# Antibody Fv designs against a cupin from Bacillota

Target cupin: MSIEPEVTIARKKDGLRLTSSNDVFVVEPLFQTHGSMEFYRGYIQPLGQYFSEAHQHGVIEYVTVMAGRLTVEVDGNTYHLDEHDSIRFRADRSHKYVNPSETLTILHFVISYNNR

Starting Fv, with each chain numbered sequentially: VH: DVQLQESGPSLVKPSQTLSLTCSVTGDSHPPPYSSWIRKFPGNRLEYMGYVNVFFLLSYNPSLKSRISITRDTSKNQYYLDLNSVTTEDTATYYCANFNLDYWGQGTLVTVSA VL: DIVLTQSPATLSVTPGNSVSLSCRASQSIDDRLHWYQQKSHESPRLLIKYAEELESGIPSRFRGRGRGTRFRLSINSVETEDFGMYFCQQNRKTPLTFGGGTKLEIK

A model of the two together, with the target as the first chain:
């Protein structure tokens, strides 16, 4: 028996929104696979920032700047990203996202689990 | 495969805090979030809230003043606290993933004097 | 909150017959309506996602239809393992809400 791959579409109009208590950081789940990967669209308000506590051991985070600019602080270091830049880091330590500009920053996140 | 298991007291007195734990296990690392749902006597289901990988929270507004969802990353556990309970909080409590396609077995909590 | 109204509350059927269960939303939820089955002493089980998409492993006798505010779950040739509770659930807007359920029981 042959099993065809499932095609799924995450439409912008259909997404749920998850917000920080101060509404500075917003994410929309796009795709979630049990225990392996999660994809999100994220938004950071102008000049906003969001501190994230360490994720569980072995989590890798990939962030692509889709619009605007992003500064990531992790492991005591600061990394500045322009539009269309991507960063990969071990997310089992605390980190911070900063929008250094006066325009909205739009991001894609990939969260990967089960990494050594 | 991800497995979810609720645990906590089966009996809580009115005005106290109901505290439950969702333990997440499986062949791969479980996702870093869980949803909480409860089923009342009479089969009514209520979505209570969740926490995600970014520690962003979403609570049912009807519970917002009383509910807290937290996690312990070292134990792959998620916690539900519901303050100031009444007999109307008697229900079976479930944890589940965000998409609600994996559910724990559920734990009955009775609120009674 | 978006209210989901399920009807009938109870549906008695002889195995082999077909049934249709209704779920009505208080406002449009597009196709963000999902169907769950819950048997006694079990956790809810996803049957249909996005109104019409059959979840993997669910028998083809289950069929979902609808969009907007009116949705139906059909079961062709009901089998004895199908008896139990059926819930609709929406994820168009927070808070996520469930219908009141339809109990499918043997006649």
């Amino acid at each position: 028996m042959s099993i065809e791959p499932e095609v799924t579409i995450a439409r912008k109009k259909d997404g749920l929104r998850l917000t920080s208590s101060n509404d500075v950081f917003v994410v929309e789940p796009l795709f979630q696979t049990h225990g392996s990967m999660e994809f999100y669209r994220g938004y950071i308000q102008p000049l906003g920032q969001y501190f994230s506590e360490a994720h569980q051991h072995g989590v890798i985070e990939y962030v692509t700047v889709m619009a605007g600019r992003l500064t990531v602080e992790v492991d005591g270091n600061t990394y500045h990203l322009d539009e269309h830049d991507s960063i990969r880091f071990r997310a089992d330590r605390s980190h911070k996202y900063v929008n250094p500009s006066e325009t909205l920053t739009i991001l894609h996140f990939v969260i990967s689990y089960n990494n050594r | 495969d991800v497995q979810l298991q609720e645990s906590g007291p089966s009996l809580v007195k009115p005005s106290q805090t109901l505290s439950l734990t969702c333990s997440v296990t499986g062949d791969s690392h479980p996702p870093p979030y869980s949803s909480w749902i409860r089923k009342f006597p009479g089969n009514r289901l209520e979505y209570m809230g969740y926490v995600n990988v970014f520690f962003l929270l979403s609570y049912n507004p009807s519970l917002k003043s009383r509910i807290s969802i937290t996690r312990d990353t070292s134990k792959n556990q998620y916690y539900l606290d519901l303050n100031s309970v009444t007999t109307e909080d008697t229900a079976t409590y479930y944890c589940a993933n965000f998409n609600l396609d994996y559910w724990g077995q559920g734990t009955l909590v009775t609120v009674s004097a | 909150d978006i209210v989901l109204t399920q009807s009938p509350a109870t549906l008695s059927v002889t195995p082999g017959n077909s049934v249709s269960l209704s779920c009505r939303a208080s406002q449009s939820i597009d196709d963000r309506l999902h169907w769950y089955q819950q048997k006694s002493h079990e956790s809810p089980r996803l049957l249909i996602k996005y109104a019409e998409e059959l979840e993997s492993g669910i028998p083809s006798r289950f069929r979902g239809r609808g969009r907007g505010t009116r949705f139906r779950l059909s079961i062709n040739s009901v089998e004895t393992e199908d008896f139990g509770m059926y819930f609709c659930q929406q994820n168009r807007k927070t808070p996520l809400t469930f219908g009141g359920g339809t109990k499918l029981e043997i006649k």

All structures and binding effects were predicted by computation, and none was measured experimentally.

## Light-chain loops and heavy CDR-H2

The first candidate had leucine in place of light Lys93, which grazed target Leu16. The predicted hold on the target was about the same as for the template (the best design so far, here the starting Fv), so the mutation was dropped. Leucine made no steady contact, suggesting that this side chain contributed little.

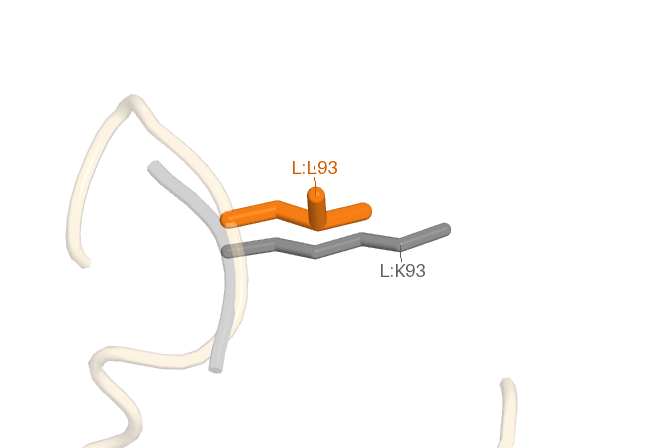
Leucine in place of light Lys93, with no target residue near enough to draw; close-ups show old side chains in gray, new ones in orange and target residues in blue. In every panel, a dashed line is a polar contact in that particular model; some don't hold up in repeat predictions, and the text doesn't count them.

The next candidate had threonine in place of heavy Leu57, which brushed target Thr19. The computed outcome was a gain in binding, and this became the template. Threonine only skimmed target Leu18 and Thr19, but heavy Ser58 now packed on Leu18 and heavy Thr73 hydrogen-bonded to the target Ala54 backbone, while some contacts elsewhere lapsed. Threonine favors extended backbones and may have helped position its neighbors.

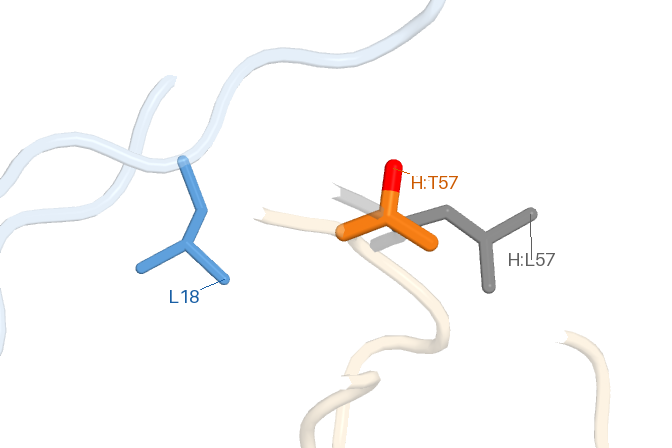
Threonine in place of heavy Leu57, with target Leu18.

Glycine was then put in place of light Arg32, which lay at the edge of target Ile9. The computed effect on binding was flat, and the template stayed. Glycine had no lasting contact, so the arginine appeared dispensable in this setting.

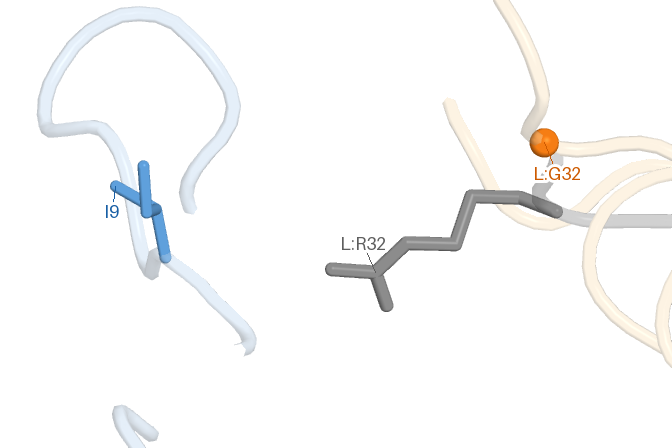
Glycine in place of light Arg32, with target Ile9.

Glycine in place of heavy Ser58 removed a side chain that rested on target Leu18. It yielded a looser predicted binder and was discarded. Glycine scarcely reached Leu18, and its flexibility may also have unsettled the backbone.

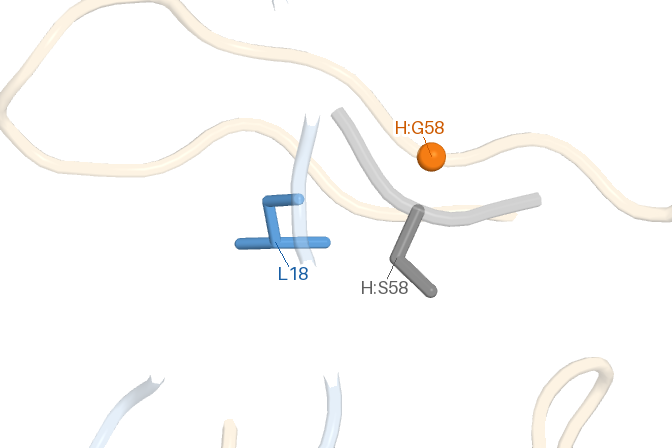
Glycine in place of heavy Ser58, with target Leu18.

Another candidate carried valine in place of heavy Phe55, which packed against target Glu53. Predicted affinity was essentially unaltered, and valine was not adopted. It only grazed target Tyr50, implying that the ring's contact with Glu53 had been worth little.

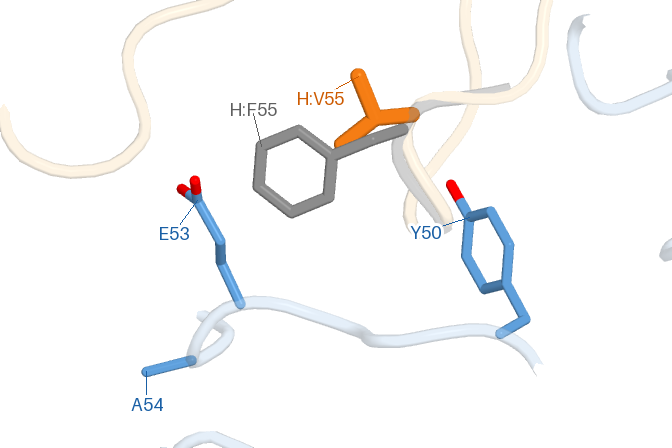
Valine in place of heavy Phe55, with target Tyr50, Glu53 and Ala54.

Phenylalanine in place of light Tyr50 altered a residue with no steady target contact. This variant was expected to bind about as strongly as the template and was set aside. Phenylalanine also stayed clear of the target. Heavy Ser58 lost its packing on target Leu18 without evident cost, so that contact alone probably did not explain the effect of glycine at heavy position 58.

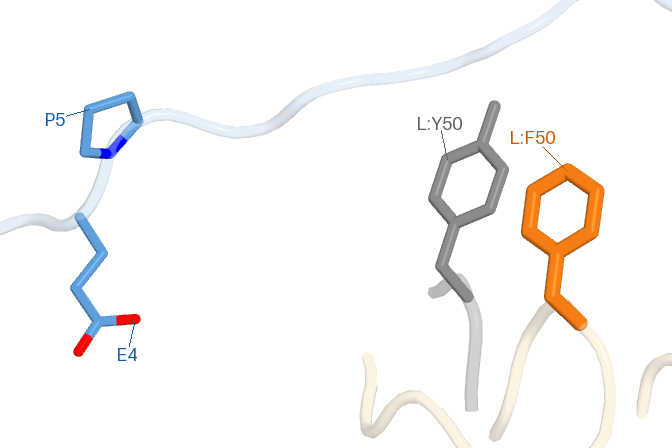
Phenylalanine in place of light Tyr50, with target Glu4 and Pro5.

## The heavy-chain loops at the target's pocket

One candidate combined glycine in place of heavy Pro31, methionine in place of heavy Val53 and tyrosine in place of heavy Phe54. Pro31 had brushed target His34, and Val53 had packed on target Tyr40, His55 and Ile111. Phe54 had sat among target Phe25, Val27, Tyr40, Tyr97, Phe109 and Ile111. The modelled hold loosened drastically, and the set was rejected. No reliable bound arrangement emerged. Larger side chains may have crowded the pocket, or glycine may have slackened CDR-H1, but no mutation could be singled out.

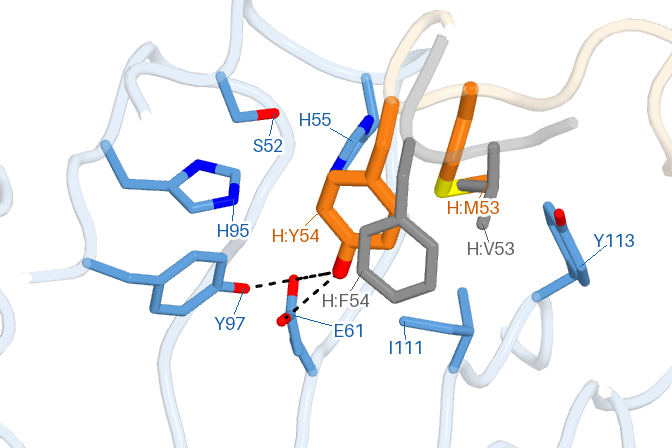
Tyrosine in place of heavy Phe54 and methionine in place of heavy Val53, with target residues including His55, Glu61, Tyr97 and Ile111.

Another combined proline in place of heavy Ser28, tyrosine in place of heavy His29 and histidine in place of heavy Phe54. Ser28 had made no steady contact, His29 had rested on target Asn114, and Phe54 had occupied the pocket. The outcome was a predicted gain in binding, and all three mutations entered the template.

Pro28 stayed off the target, while Tyr29 packed on target His57 and Arg116 and made a backbone hydrogen bond to Gln56. His54 kept ring packing with target Phe25 and Phe109, added packing on His55, and hydrogen-bonded to Glu61 and Tyr97. A polar ring plausibly suited this partly polar pocket, although the gain could be credited only to the set.

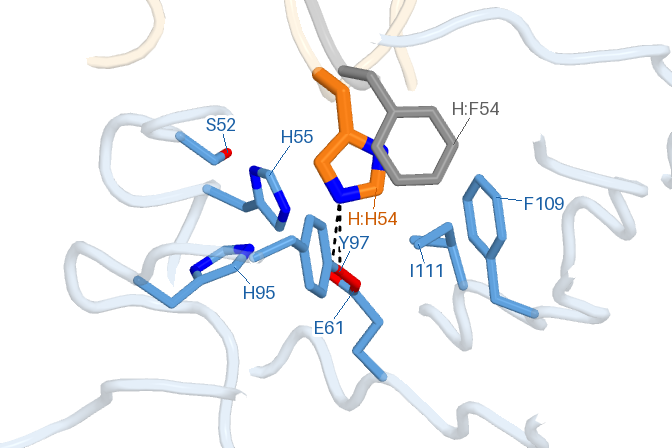
Histidine in place of heavy Phe54, with target residues including His55, Glu61, Tyr97 and Phe109.

## Light CDR-L3 and the residues flanking the pocket

Lysine was tried in place of light Arg92, which formed a salt bridge with target Asp14, packed on Lys13 and Asp14, and hydrogen-bonded to the backbones of Lys13 and Gly15. The computed effect on binding was negative, so arginine remained. Lysine kept the salt bridge but lost the hydrogen bond and packing with Lys13. Arginine's broad guanidinium group apparently offered more than charge.

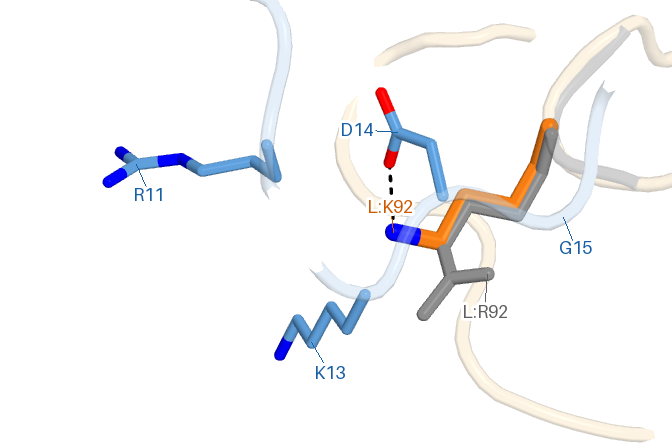
Lysine in place of light Arg92, with target Arg11, Lys13, Asp14 and Gly15.

Arginine in place of heavy Tyr33 removed a ring that packed on and hydrogen-bonded to target His34. It yielded a far looser predicted binder and was not kept. The complex could not be modelled with confidence; a flexible, charged chain was presumably a poor substitute for the ring.

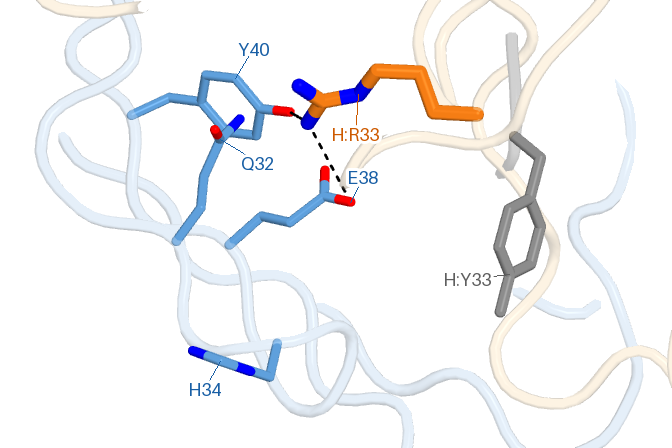
Arginine in place of heavy Tyr33, with target Gln32, His34, Glu38 and Tyr40.

The next candidate had aspartate in place of heavy Leu56, which nestled among target Leu18, Thr19, Ser20, Phe25, Val27 and Tyr50. Predicted affinity was severely compromised, and leucine was retained. No trustworthy placement was found, consistent with the cost of burying a charge in a largely hydrophobic patch.

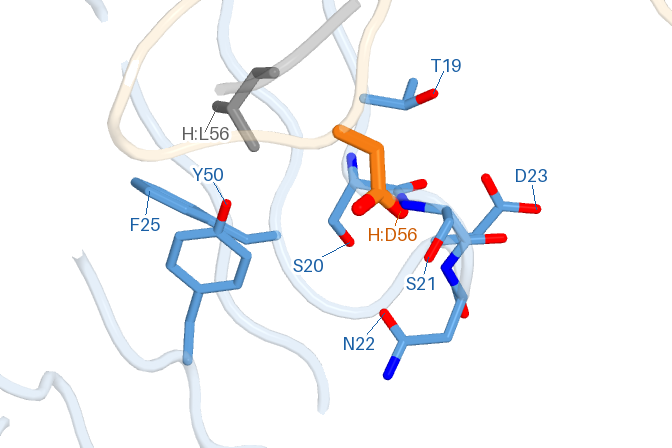
Aspartate in place of heavy Leu56, laid onto the template's pose, with target residues including Thr19, Ser20, Phe25 and Tyr50.

Glycine in place of heavy Phe55 removed the side chain lying against target Glu53. This variant was predicted to bind more strongly and became the template. Glycine merely brushed target Tyr50, so contacts did not explain the gain. Since valine had been neutral, the benefit may have come from glycine's backbone freedom beside heavy His54 and Leu56.

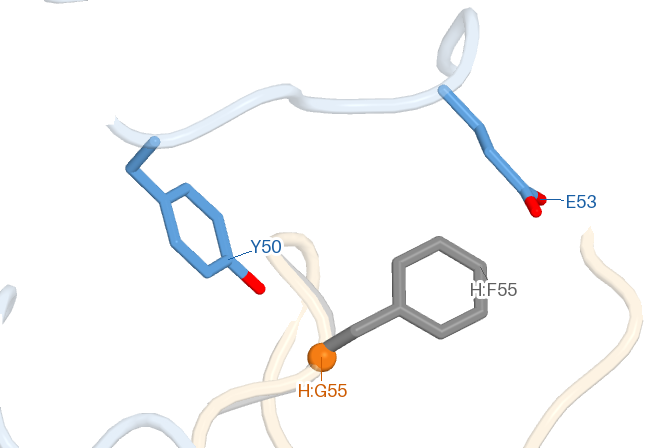
Glycine in place of heavy Phe55, with target Tyr50 and Glu53.

Lysine in place of light Arg92, still engaged with target Lys13, Asp14 and Gly15, was tested on this template. The predicted hold loosened, and the mutation was again dropped. The Asp14 salt bridge survived, but the hydrogen bonds to Lys13 and Gly15 did not, further suggesting that charge alone was insufficient.

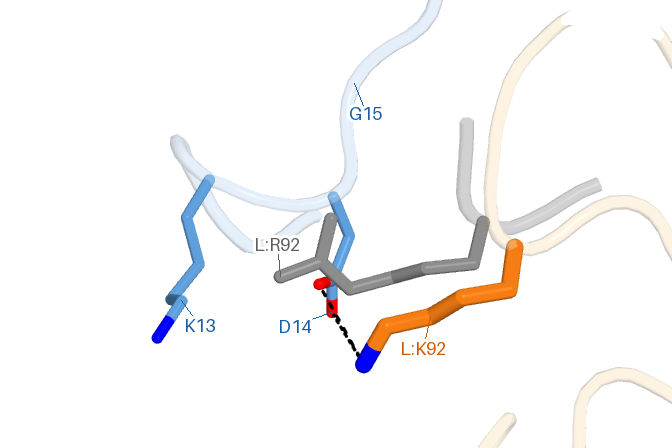
Lysine in place of light Arg92, with target Lys13, Asp14 and Gly15.

## Heavy CDR-H1 and the CDR-H2 turn

A further candidate joined glycine in place of heavy Pro30, arginine in place of heavy Tyr33 and tyrosine in place of heavy Val53. Pro30 had made a backbone hydrogen bond to target Gln56, Tyr33 had engaged target His34, and Val53 had packed on target His55 and Ile111. The computed outcome was a loss of binding, and the template stood. Arg33 formed a salt bridge with target Glu38, and Tyr53 hydrogen-bonded to target His55 and Glu61. However, Gly30 barely reached Gln56, and heavy Pro31 left target His34 and Gly35, suggesting that CDR-H1 had shifted.

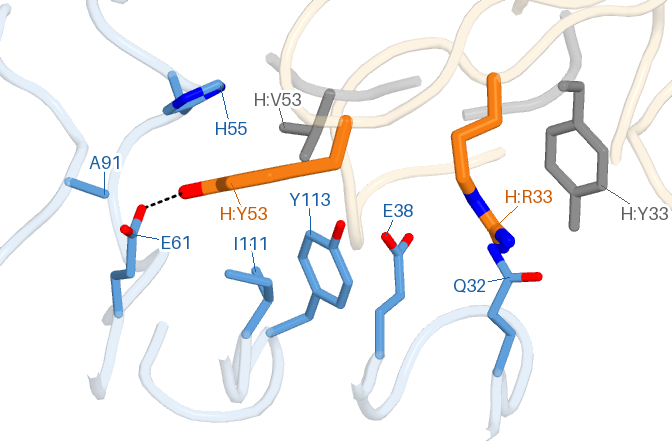
Tyrosine in place of heavy Val53 and arginine in place of heavy Tyr33, with target residues including Glu38, His55, Glu61 and Ile111.

Tyrosine in place of heavy Val53, the residue against target His55 and Ile111, was then examined alone. Its computed effect on binding was negative, and valine stayed. Tyrosine again bonded to target His55 and Glu61 and reached Val59, but heavy Pro30 and Pro31 lost their contacts with target Gln56, His34 and Gly35. The bulky ring probably displaced CDR-H1.

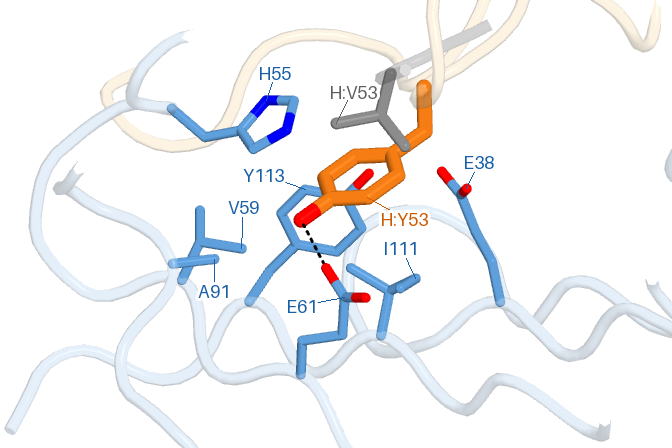
Tyrosine in place of heavy Val53, with target residues including His55, Val59, Glu61 and Ile111.

Arginine in place of heavy Tyr33, the partner of target His34, was also tried alone on this template. It yielded a much looser predicted binder and was rejected. The salt bridge to target Glu38 formed, but apparently could not offset the lost His34 interactions and the same losses at heavy Pro30 and Pro31. The contacts did not explain why the combined candidate had suffered less.

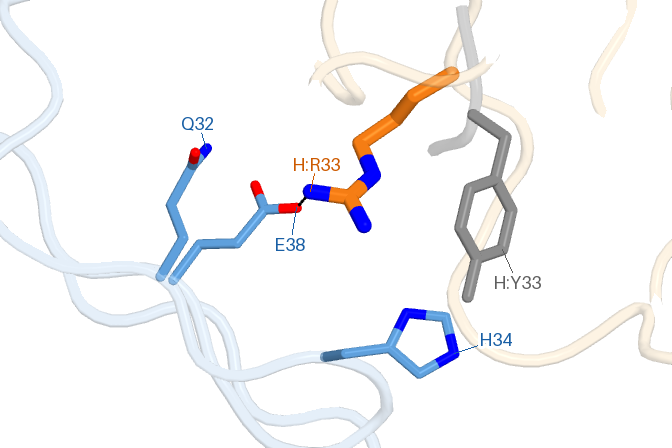
Arginine in place of heavy Tyr33, with target Gln32, His34 and Glu38.

Asparagine was put in place of heavy Gly55, which lightly touched target Tyr50. Predicted affinity was badly compromised, so glycine remained. Asparagine touched Tyr50 just as lightly, while heavy Tyr29, Pro30 and Pro31 lost contacts with target Arg116, Gln56 and Gly35, respectively. The turn may have worked best without a side chain, although local contacts did not account for so large a loss.

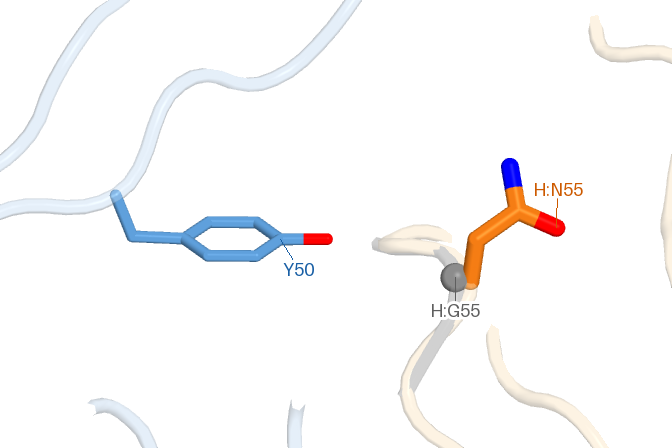
Asparagine in place of heavy Gly55, with target Tyr50.

## The resulting design and the target's preferences

The best design carried heavy Pro28, Tyr29, His54, Gly55 and Thr57 with an unchanged light chain. Its interface was modelled confidently, and it was predicted to bind far better than the starting Fv.

Final sequence: VH: DVQLQESGPSLVKPSQTLSLTCSVTGDPYPPPYSSWIRKFPGNRLEYMGYVNVHGLTSYNPSLKSRISITRDTSKNQYYLDLNSVTTEDTATYYCANFNLDYWGQGTLVTVSA VL: DIVLTQSPATLSVTPGNSVSLSCRASQSIDDRLHWYQQKSHESPRLLIKYAEELESGIPSRFRGRGRGTRFRLSINSVETEDFGMYFCQQNRKTPLTFGGGTKLEIK

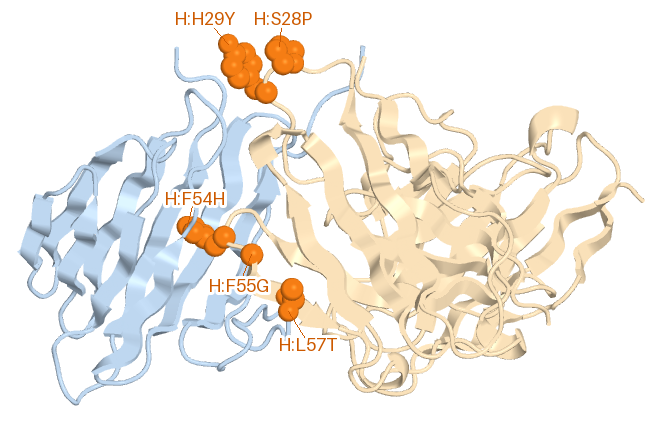
The whole final complex, with the target in pale blue, the binder in pale orange and side chains that differ from the start as orange spheres.

The predictions favored an interface centered on CDR-H2, with compact valine at heavy 53 against target His55 and Ile111, glycine at heavy 55, hydrophobic leucine at heavy 56 against target Leu18, Phe25 and Val27, and threonine at heavy 57. Histidine at heavy 54, bonding to target Glu61 and Tyr97, was favored as part of a set with heavy Pro28 and Tyr29. Around this core, they favored tyrosine at heavy 33 for target His34 and arginine at light 92 for target Lys13 to Gly15. Light positions 32, 50 and 93 tolerated the substitutions tried.

The predictions disfavored arginine at heavy 33, a bulky ring at heavy 53, asparagine at heavy 55, a negative charge at heavy 56, glycine at heavy 58 and lysine at light 92. New hydrogen bonds or salt bridges did not improve predicted binding when CDR-H1 lost its seat on target His34, Gly35 and Gln56.